# A nanobody against a DUF2239 protein

A tryptophan on a strand was the landmark of this site on a DUF2239 domain-containing protein from Pseudomonadota. Leucines followed it along the strand, and nearby helices and loops supplied polar and charged groups.

Target sequence: MNDPLKAPHALFEGSWLLVRGELRDVVREAVARAGTGADGRPLLLLDDRSGQSVDLDLRGDAAQVLERLRARFPPADAAAVPATRERGRPRLGVVAREVTLLPRHWEWLAAQPGGASAALRRLVEQARRADDGAGDLRQRREAQYRAMLALAGDLPGFEDASRALFAGDAAGFAAHLRQWPGDVGNYLASLSANDAG

Starting nanobody: EVQLQESGGGLVQAGGSLRLSCAASGSTFSDNTVGWYRQAPGKQREVVAVISANGETYYVDSVKGRFTISRDNAKNTVYLQMNSLKPEDTAVYYCNVRHFTSGYREEWGKGTLVTVSS

Predicted complex (target, then binder):
Amino acid sequence: MNDPLKAPHALFEGSWLLVRGELRDVVREAVARAGTGADGRPLLLLDDRSGQSVDLDLRGDAAQVLERLRARFPPADAAAVPATRERGRPRLGVVAREVTLLPRHWEWLAAQPGGASAALRRLVEQARRADDGAGDLRQRREAQYRAMLALAGDLPGFEDASRALFAGDAAGFAAHLRQWPGDVGNYLASLSANDAG
Amino acid sequence: EVQLQESGGGLVQAGGSLRLSCAASGSTFSDNTVGWYRQAPGKQREVVAVISANGETYYVDSVKGRFTISRDNAKNTVYLQMNSLKPEDTAVYYCNVRHFTSGYREEWGKGTLVTVSS
Repeated sequence: MNDPLKAPHALFEGSWLLVRGELRDVVREAVARAGTGADGRPLLLLDDRSGQSVDLDLRGDAAQVLERLRARFPPADAAAVPATRERGRPRLGVVAREVTLLPRHWEWLAAQPGGASAALRRLVEQARRADDGAGDLRQRREAQYRAMLALAGDLPGFEDASRALFAGDAAGFAAHLRQWPGDVGNYLASLSANDAG
Repeated sequence: EVQLQESGGGLVQAGGSLRLSCAASGSTFSDNTVGWYRQAPGKQREVVAVISANGETYYVDSVKGRFTISRDNAKNTVYLQMNSLKPEDTAVYYCNVRHFTSGYREEWGKGTLVTVSS
């Protein structure tokens, strides 16, 4: 589930999207394209979630490239395994960690329904949900900017598009995206299309 | 929902020509990038040619000068004219529509086999 080689990525040659999907599949395409000597246009690998370009060593065959890439992203699932479960109650996907709070915080938490641990989980969940909308928009906007810089940083209208993006001018931003060649504008627009529906 | 149907595949001698067609139903191509991909036995599916809504085209280097992609929005159809065919062009050819609005998704046809004999 948290396999970094399954994270969504996109591979561009110039302004054209070649493949979009899991990182492992995108890397295989990048290796295949490097072997065929495309028109000298640089290949650009982008992380769909962060908008960051991924710098790859494309020497060798796909297996060698993927092996080197795996070494940069150790399995997240293995790192998430809890170290100890000394309480006697069944676990519902929780992980024990030590936290330090002020005495008045512990006193208040202990008085809450279900005890301190349950109360703290509820508070964290509430804070996450309250933050998700604003945080999501900020993260998507930042991802759009990073991808836009990589794909369109030297194209006419980049500065105006950036201004529109950060001003929240959705219509103006969309208008600038339509001016760019190939799949650049459509890809950048897709980075803002999410569960917001 | 878009449904894509390819036609025009078959067996042809090296140096010959074929024209592939892909017709869409249920929706139109007009605002979408449309293209052709191919998958040879034992290989990953690769892009062959794409055409944007405004008529810009991209070709993989191995087919430049030999293949021509075109679209007829009135017929909701995309074509791939393949000339000077080589045995290495042998593959299943897939029509593809890329949708970027309301999240990225792709629609794929079922594929049509092109076999180029030496």

None of these binders was made or assayed, so every structure and binding effect is a prediction. Numbering runs sequentially along each chain, without an antibody scheme. Each round altered the incumbent, the best design so far, and was judged against it.

## Round 1: F100L

With F100L in CDR3, computed binding went down. The phenylalanine had rested against target L17, D183, N186 and Y187, whereas the variant could not be placed reliably. Leucine kept the hydrophobicity, so the broad, flat ring was probably what mattered.

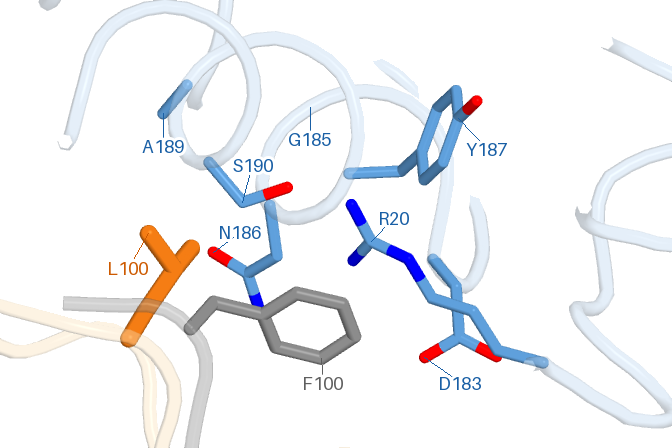
F100L near target D183, N186 and Y187, with the old side chain gray, the new one orange and target residues blue. In every panel, a dashed line is a polar contact in that particular model; the text follows the consensus of the predictions, so the two can differ.

## Round 2: F100T

F100T was predicted to be very damaging, and no convincing complex emerged. Threonine, short and branched, presumably could not span the surface from target L17 to Y187 that the ring had covered.

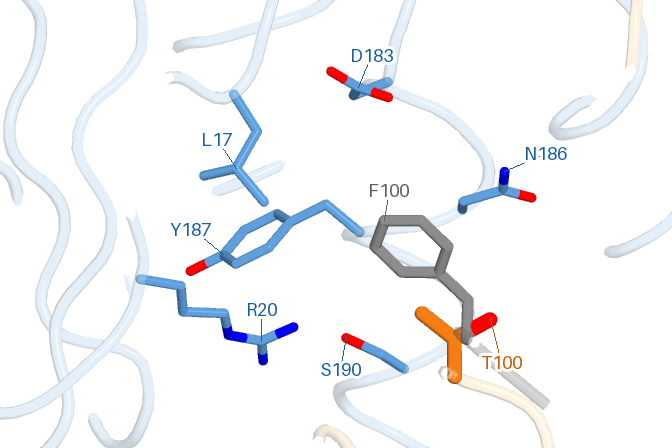
F100T beside target L17, D183, N186 and Y187.

## Round 3: S52V and Y58V

The CDR2 pair S52V and Y58V came out far behind in the prediction, with no dependable pose. S52 had touched target W16, while Y58 had lain against E13, W16 and L18 and hydrogen-bonded to E13 and R33. Valine offers neither tyrosine's reach nor its hydroxyl, but neither swap was tried alone, so the blame could not be assigned.

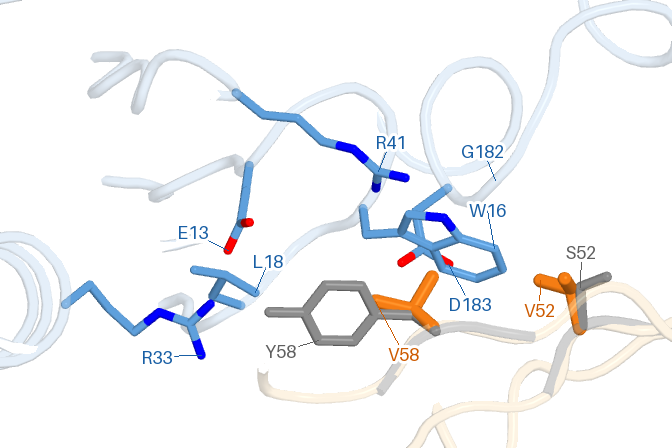
S52V and Y58V with target E13, W16, L18 and R33.

## Round 4: S102L

S102L in CDR3 left predicted binding essentially unchanged. The serine had only grazed target A193, and leucine found no lasting partner, so the extra hydrophobic bulk apparently had nothing to bury against. The swap was not kept.

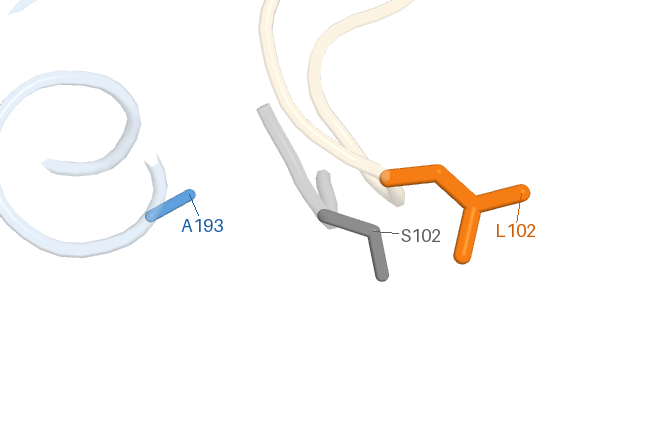
S102L near target A193.

## Round 5: T57M

T57M in CDR2 was predicted to be tolerated, without a gain, and was set aside. Both side chains merely brushed target W16, suggesting that this position contributed little despite lying between the binder's closely engaged E56 and Y58.

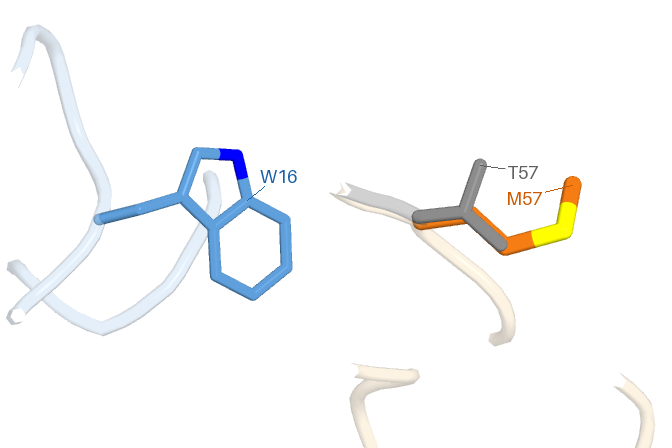
T57M next to target W16.

## Round 6: R98L and Y104G

Combining R98L and Y104G in CDR3 sharply reduced predicted binding. R98 had formed a salt bridge with target D183, lain against L17 and hydrogen-bonded to its backbone. Y104 had covered target L17 and R20. Removing the charge and the ring together left the binding mode unresolved, and their separate costs unknown.

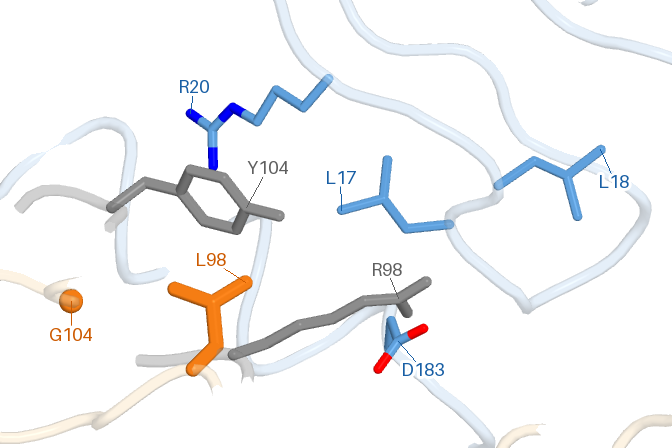
R98L and Y104G with target L17, R20 and D183.

## Round 7: R98Y

R98Y alone sent computed binding steeply down, again without a credible pose. Tyrosine is large and can donate a hydrogen bond, but like leucine it has no positive charge to offer target D183. That salt bridge was the likeliest thing missing.

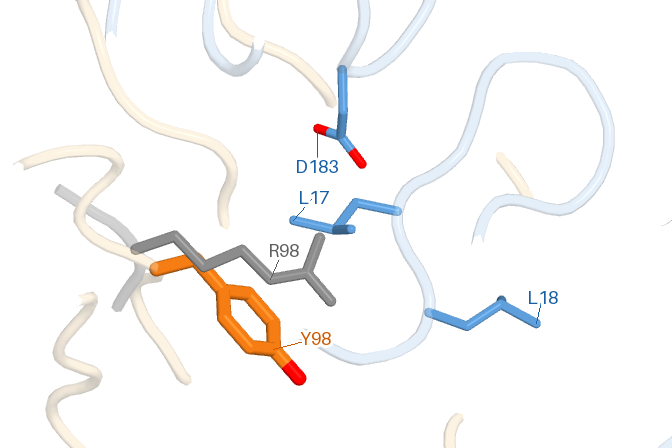
R98Y near target L17, L18 and D183.

## Round 8: E56R

Reversing a CDR2 charge with E56R was predicted to be severely damaging. The glutamate had lain against target W16 and P181 and hydrogen-bonded to the backbone of G182. A carboxylate is well suited to accepting a bond from a backbone NH, which arginine's side chain cannot do, and this may explain why the variant had no clear placement.

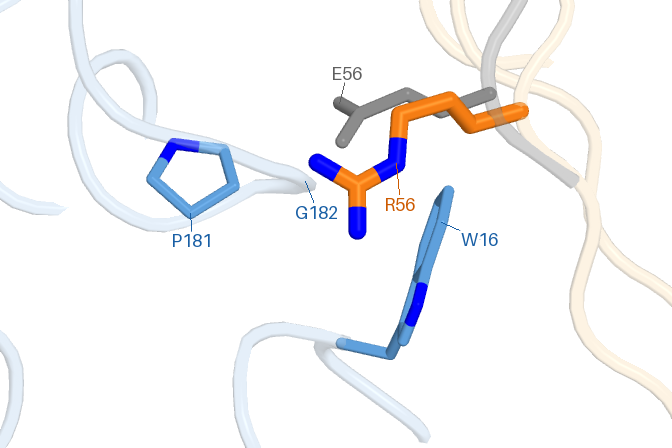
E56R beside target W16, P181 and G182.

## Round 9: Y104D

Y104D in CDR3 fell far behind in the prediction, and its pose was uncertain. Aspartate might in principle have paired with target R20, but it gave up the tyrosine's packing against that residue and L17. In this arrangement, coverage seemed to count for more than a complementary charge.

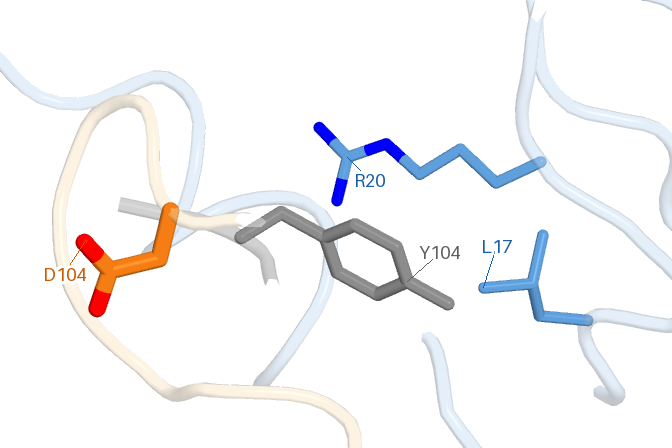
Y104D with target L17 and R20.

## Round 10: F100Y

F100Y improved predicted binding and became the incumbent. The ring stayed against target N186 and Y187, while its contact with D183 became a hydrogen bond and its packing on L17 lapsed. Unlike leucine or threonine, tyrosine preserved the aromatic face, and its added polarity plausibly suited this partly polar patch.

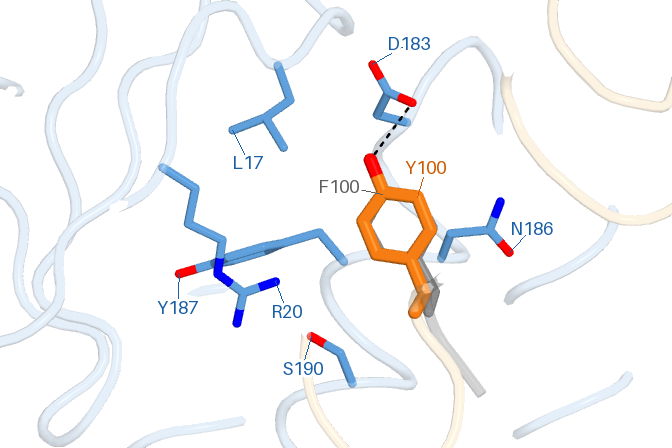
F100Y among target L17, D183, N186 and Y187.

## Round 11: E56N

With E56N, computed binding dropped far below the incumbent's, and no trustworthy complex formed. Asparagine can accept hydrogen bonds, but it is neutral and shorter than glutamate. Lying along target W16 and P181 while bonding to G182 apparently required the length, the charge or both.

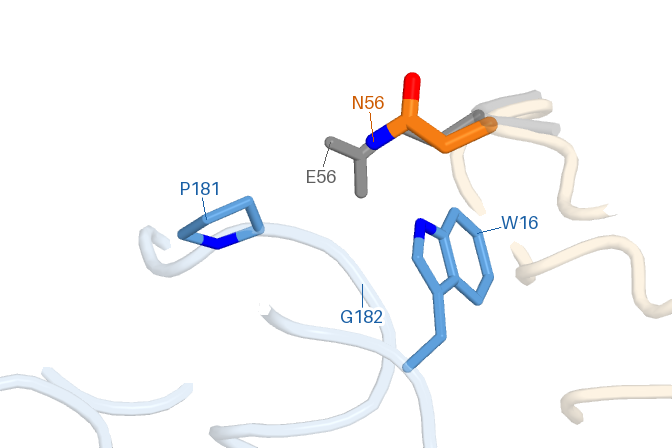
E56N near target W16, P181 and G182.

## Round 12: Y104L

Predicted binding was greatly reduced by Y104L, which left the nanobody without a well-defined position. Hydrophobicity alone did not replace the tyrosine against target L17 and R20. Like aspartate, leucine may have been too short for the job in this pose.

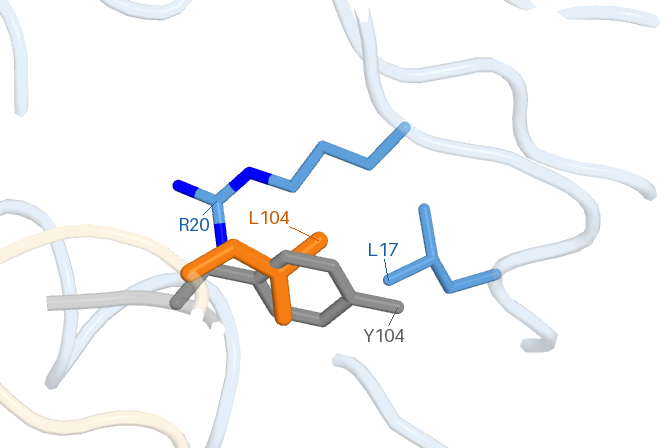
Y104L beside target L17 and R20.

## Round 13: T33Y and E56I

T33Y in CDR1, together with E56I, was predicted to be highly damaging and gave no reliable pose. A bulky ring replaced the threonine that had hydrogen-bonded to target D183, and isoleucine removed the side chain that had bonded to G182. Earlier losses at binder position 56 made E56I a suspect, but T33Y was never assessed alone.

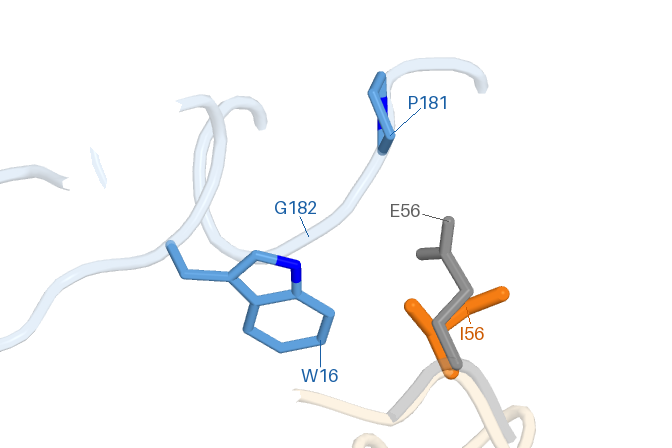
E56I with target W16, P181 and G182.

## Round 14: H99P

H99P in CDR3 came out ahead in the prediction and became the new incumbent. The histidine had made no persistent contact, and proline only skimmed target N186, but the pose shifted. Binder R98 gained packing against target D183, and Y100 now lay against L177, R178, G185 and N186.

In exchange, binder T33 and Y100 lost their hydrogen bonds to D183, and Y58 no longer packed against target E13. Proline restricts the backbone, so it probably acted by shaping the loop and repositioning its neighbors.

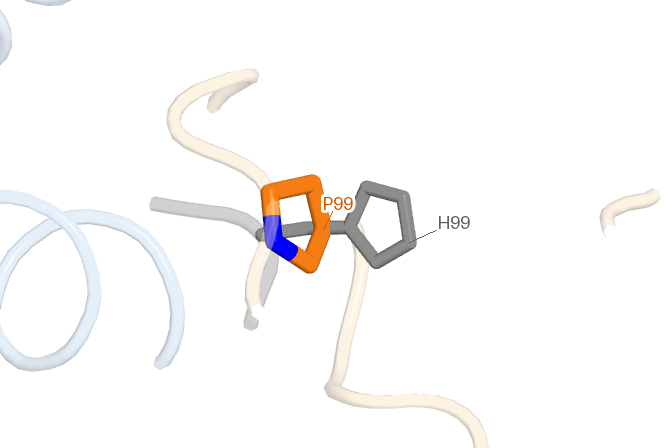
H99P, with no target residue close enough to be drawn.

## Round 15: T101A

T101A in CDR3 brought computed binding down a long way. The threonine had only lightly touched target R178 and A189; alanine made no regular contact, and binder R98 lost its packing against D183. These small changes did not fully explain the drop, though threonine may have helped hold the loop's shape.

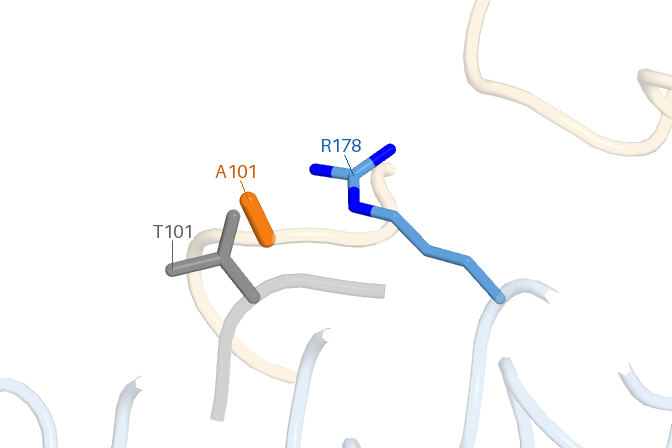
T101A near target R178.

## Round 16: N54V and Y100M

N54V in CDR2, paired with Y100M, finished well behind in the prediction, with no settled pose. N54 had been at the fringe of target R178 and W180, whereas Y100 had packed against L177, R178, G185 and N186. Trading that ring for flexible methionine echoed rounds 1 and 2, although N54V may also have contributed.

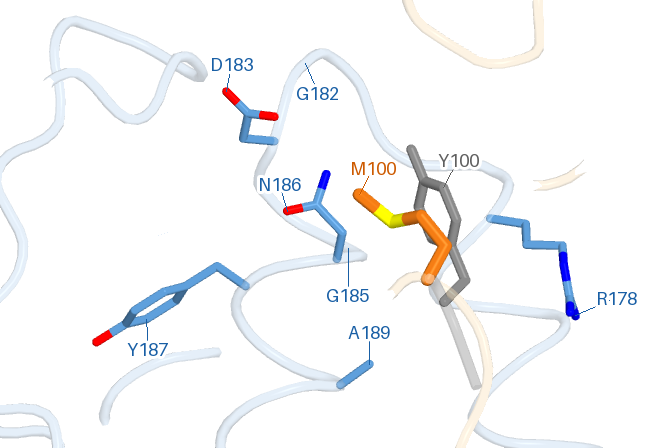
Y100M with target R178, G185 and N186.

## Round 17: Y100F and Y104R

Y100F with Y104R was predicted to be advantageous, and the pair was carried forward. Phenylalanine kept the packing against target L177, R178, G185 and N186, where the hydroxyl no longer had its bond to D183. Binder Y104 by now barely reached target S190, as did the arginine, so the shifted pose may have relaxed the demands on this position.

Elsewhere, framework Q44 gained packing against target D25, and binder R98 lost its packing against L17. The contacts gave no clear reason for the gain, and neither swap could be credited alone.

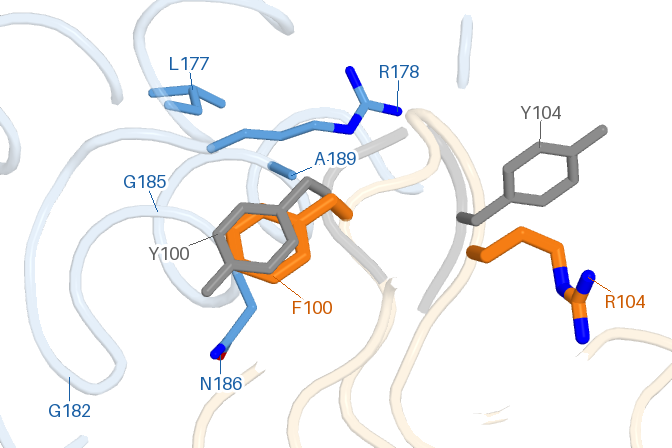
Y100F and Y104R, with target L177, R178, G185 and N186.

## Round 18: E56R

Tried again on the new incumbent, E56R once more cut predicted binding heavily and left the pose in doubt. The glutamate had kept its contacts with target W16, P181 and G182 through the CDR3 changes, and evidently still suited them far better than arginine did.

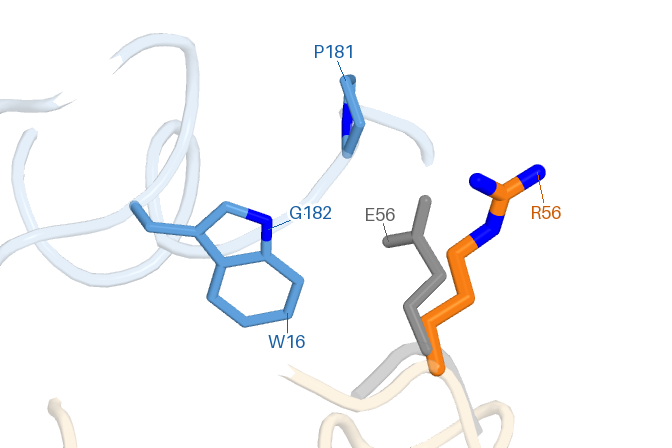
E56R against target W16, P181 and G182.

## What this target wants from a binder

The best design came from round 17. It differed from the start only by H99P and Y104R, since position 100 had returned to phenylalanine. Its predicted binding was far better than the start's, and its interface was modelled with moderate confidence.

Final nanobody: EVQLQESGGGLVQAGGSLRLSCAASGSTFSDNTVGWYRQAPGKQREVVAVISANGETYYVDSVKGRFTISRDNAKNTVYLQMNSLKPEDTAVYYCNVRPFTSGRREEWGKGTLVTVSS

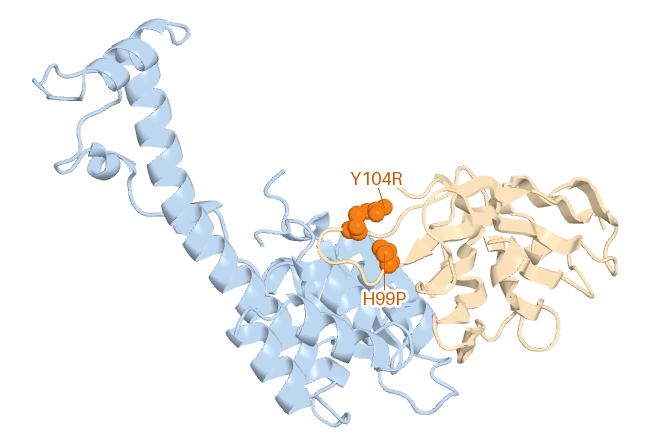
The final complex, with the target pale blue, the binder pale orange and side chains that differ from the start as orange spheres.

Around target W16, the predictions favored a glutamate at binder position 56, reaching the G182 backbone. V50 and Y58 also packed against the tryptophan, with Y58 hydrogen-bonding to target E13 and R33. Framework Y37 and V47 engaged target L18, though neither was varied.

In CDR3, the predictions favored arginine at 98 opposite target D183, proline at 99, threonine at 101, and an aromatic ring at 100 against the helical residues around target N186. Position 104 depended on context: tyrosine outperformed aspartate and leucine in the original pose, while arginine was accommodated after the shift.

The changes they disfavored were removing the charge at binder 56 or 98, giving up the ring at 100, and trimming 101 to alanine. Larger hydrophobic side chains at the marginal positions 57 and 102 brought no predicted benefit.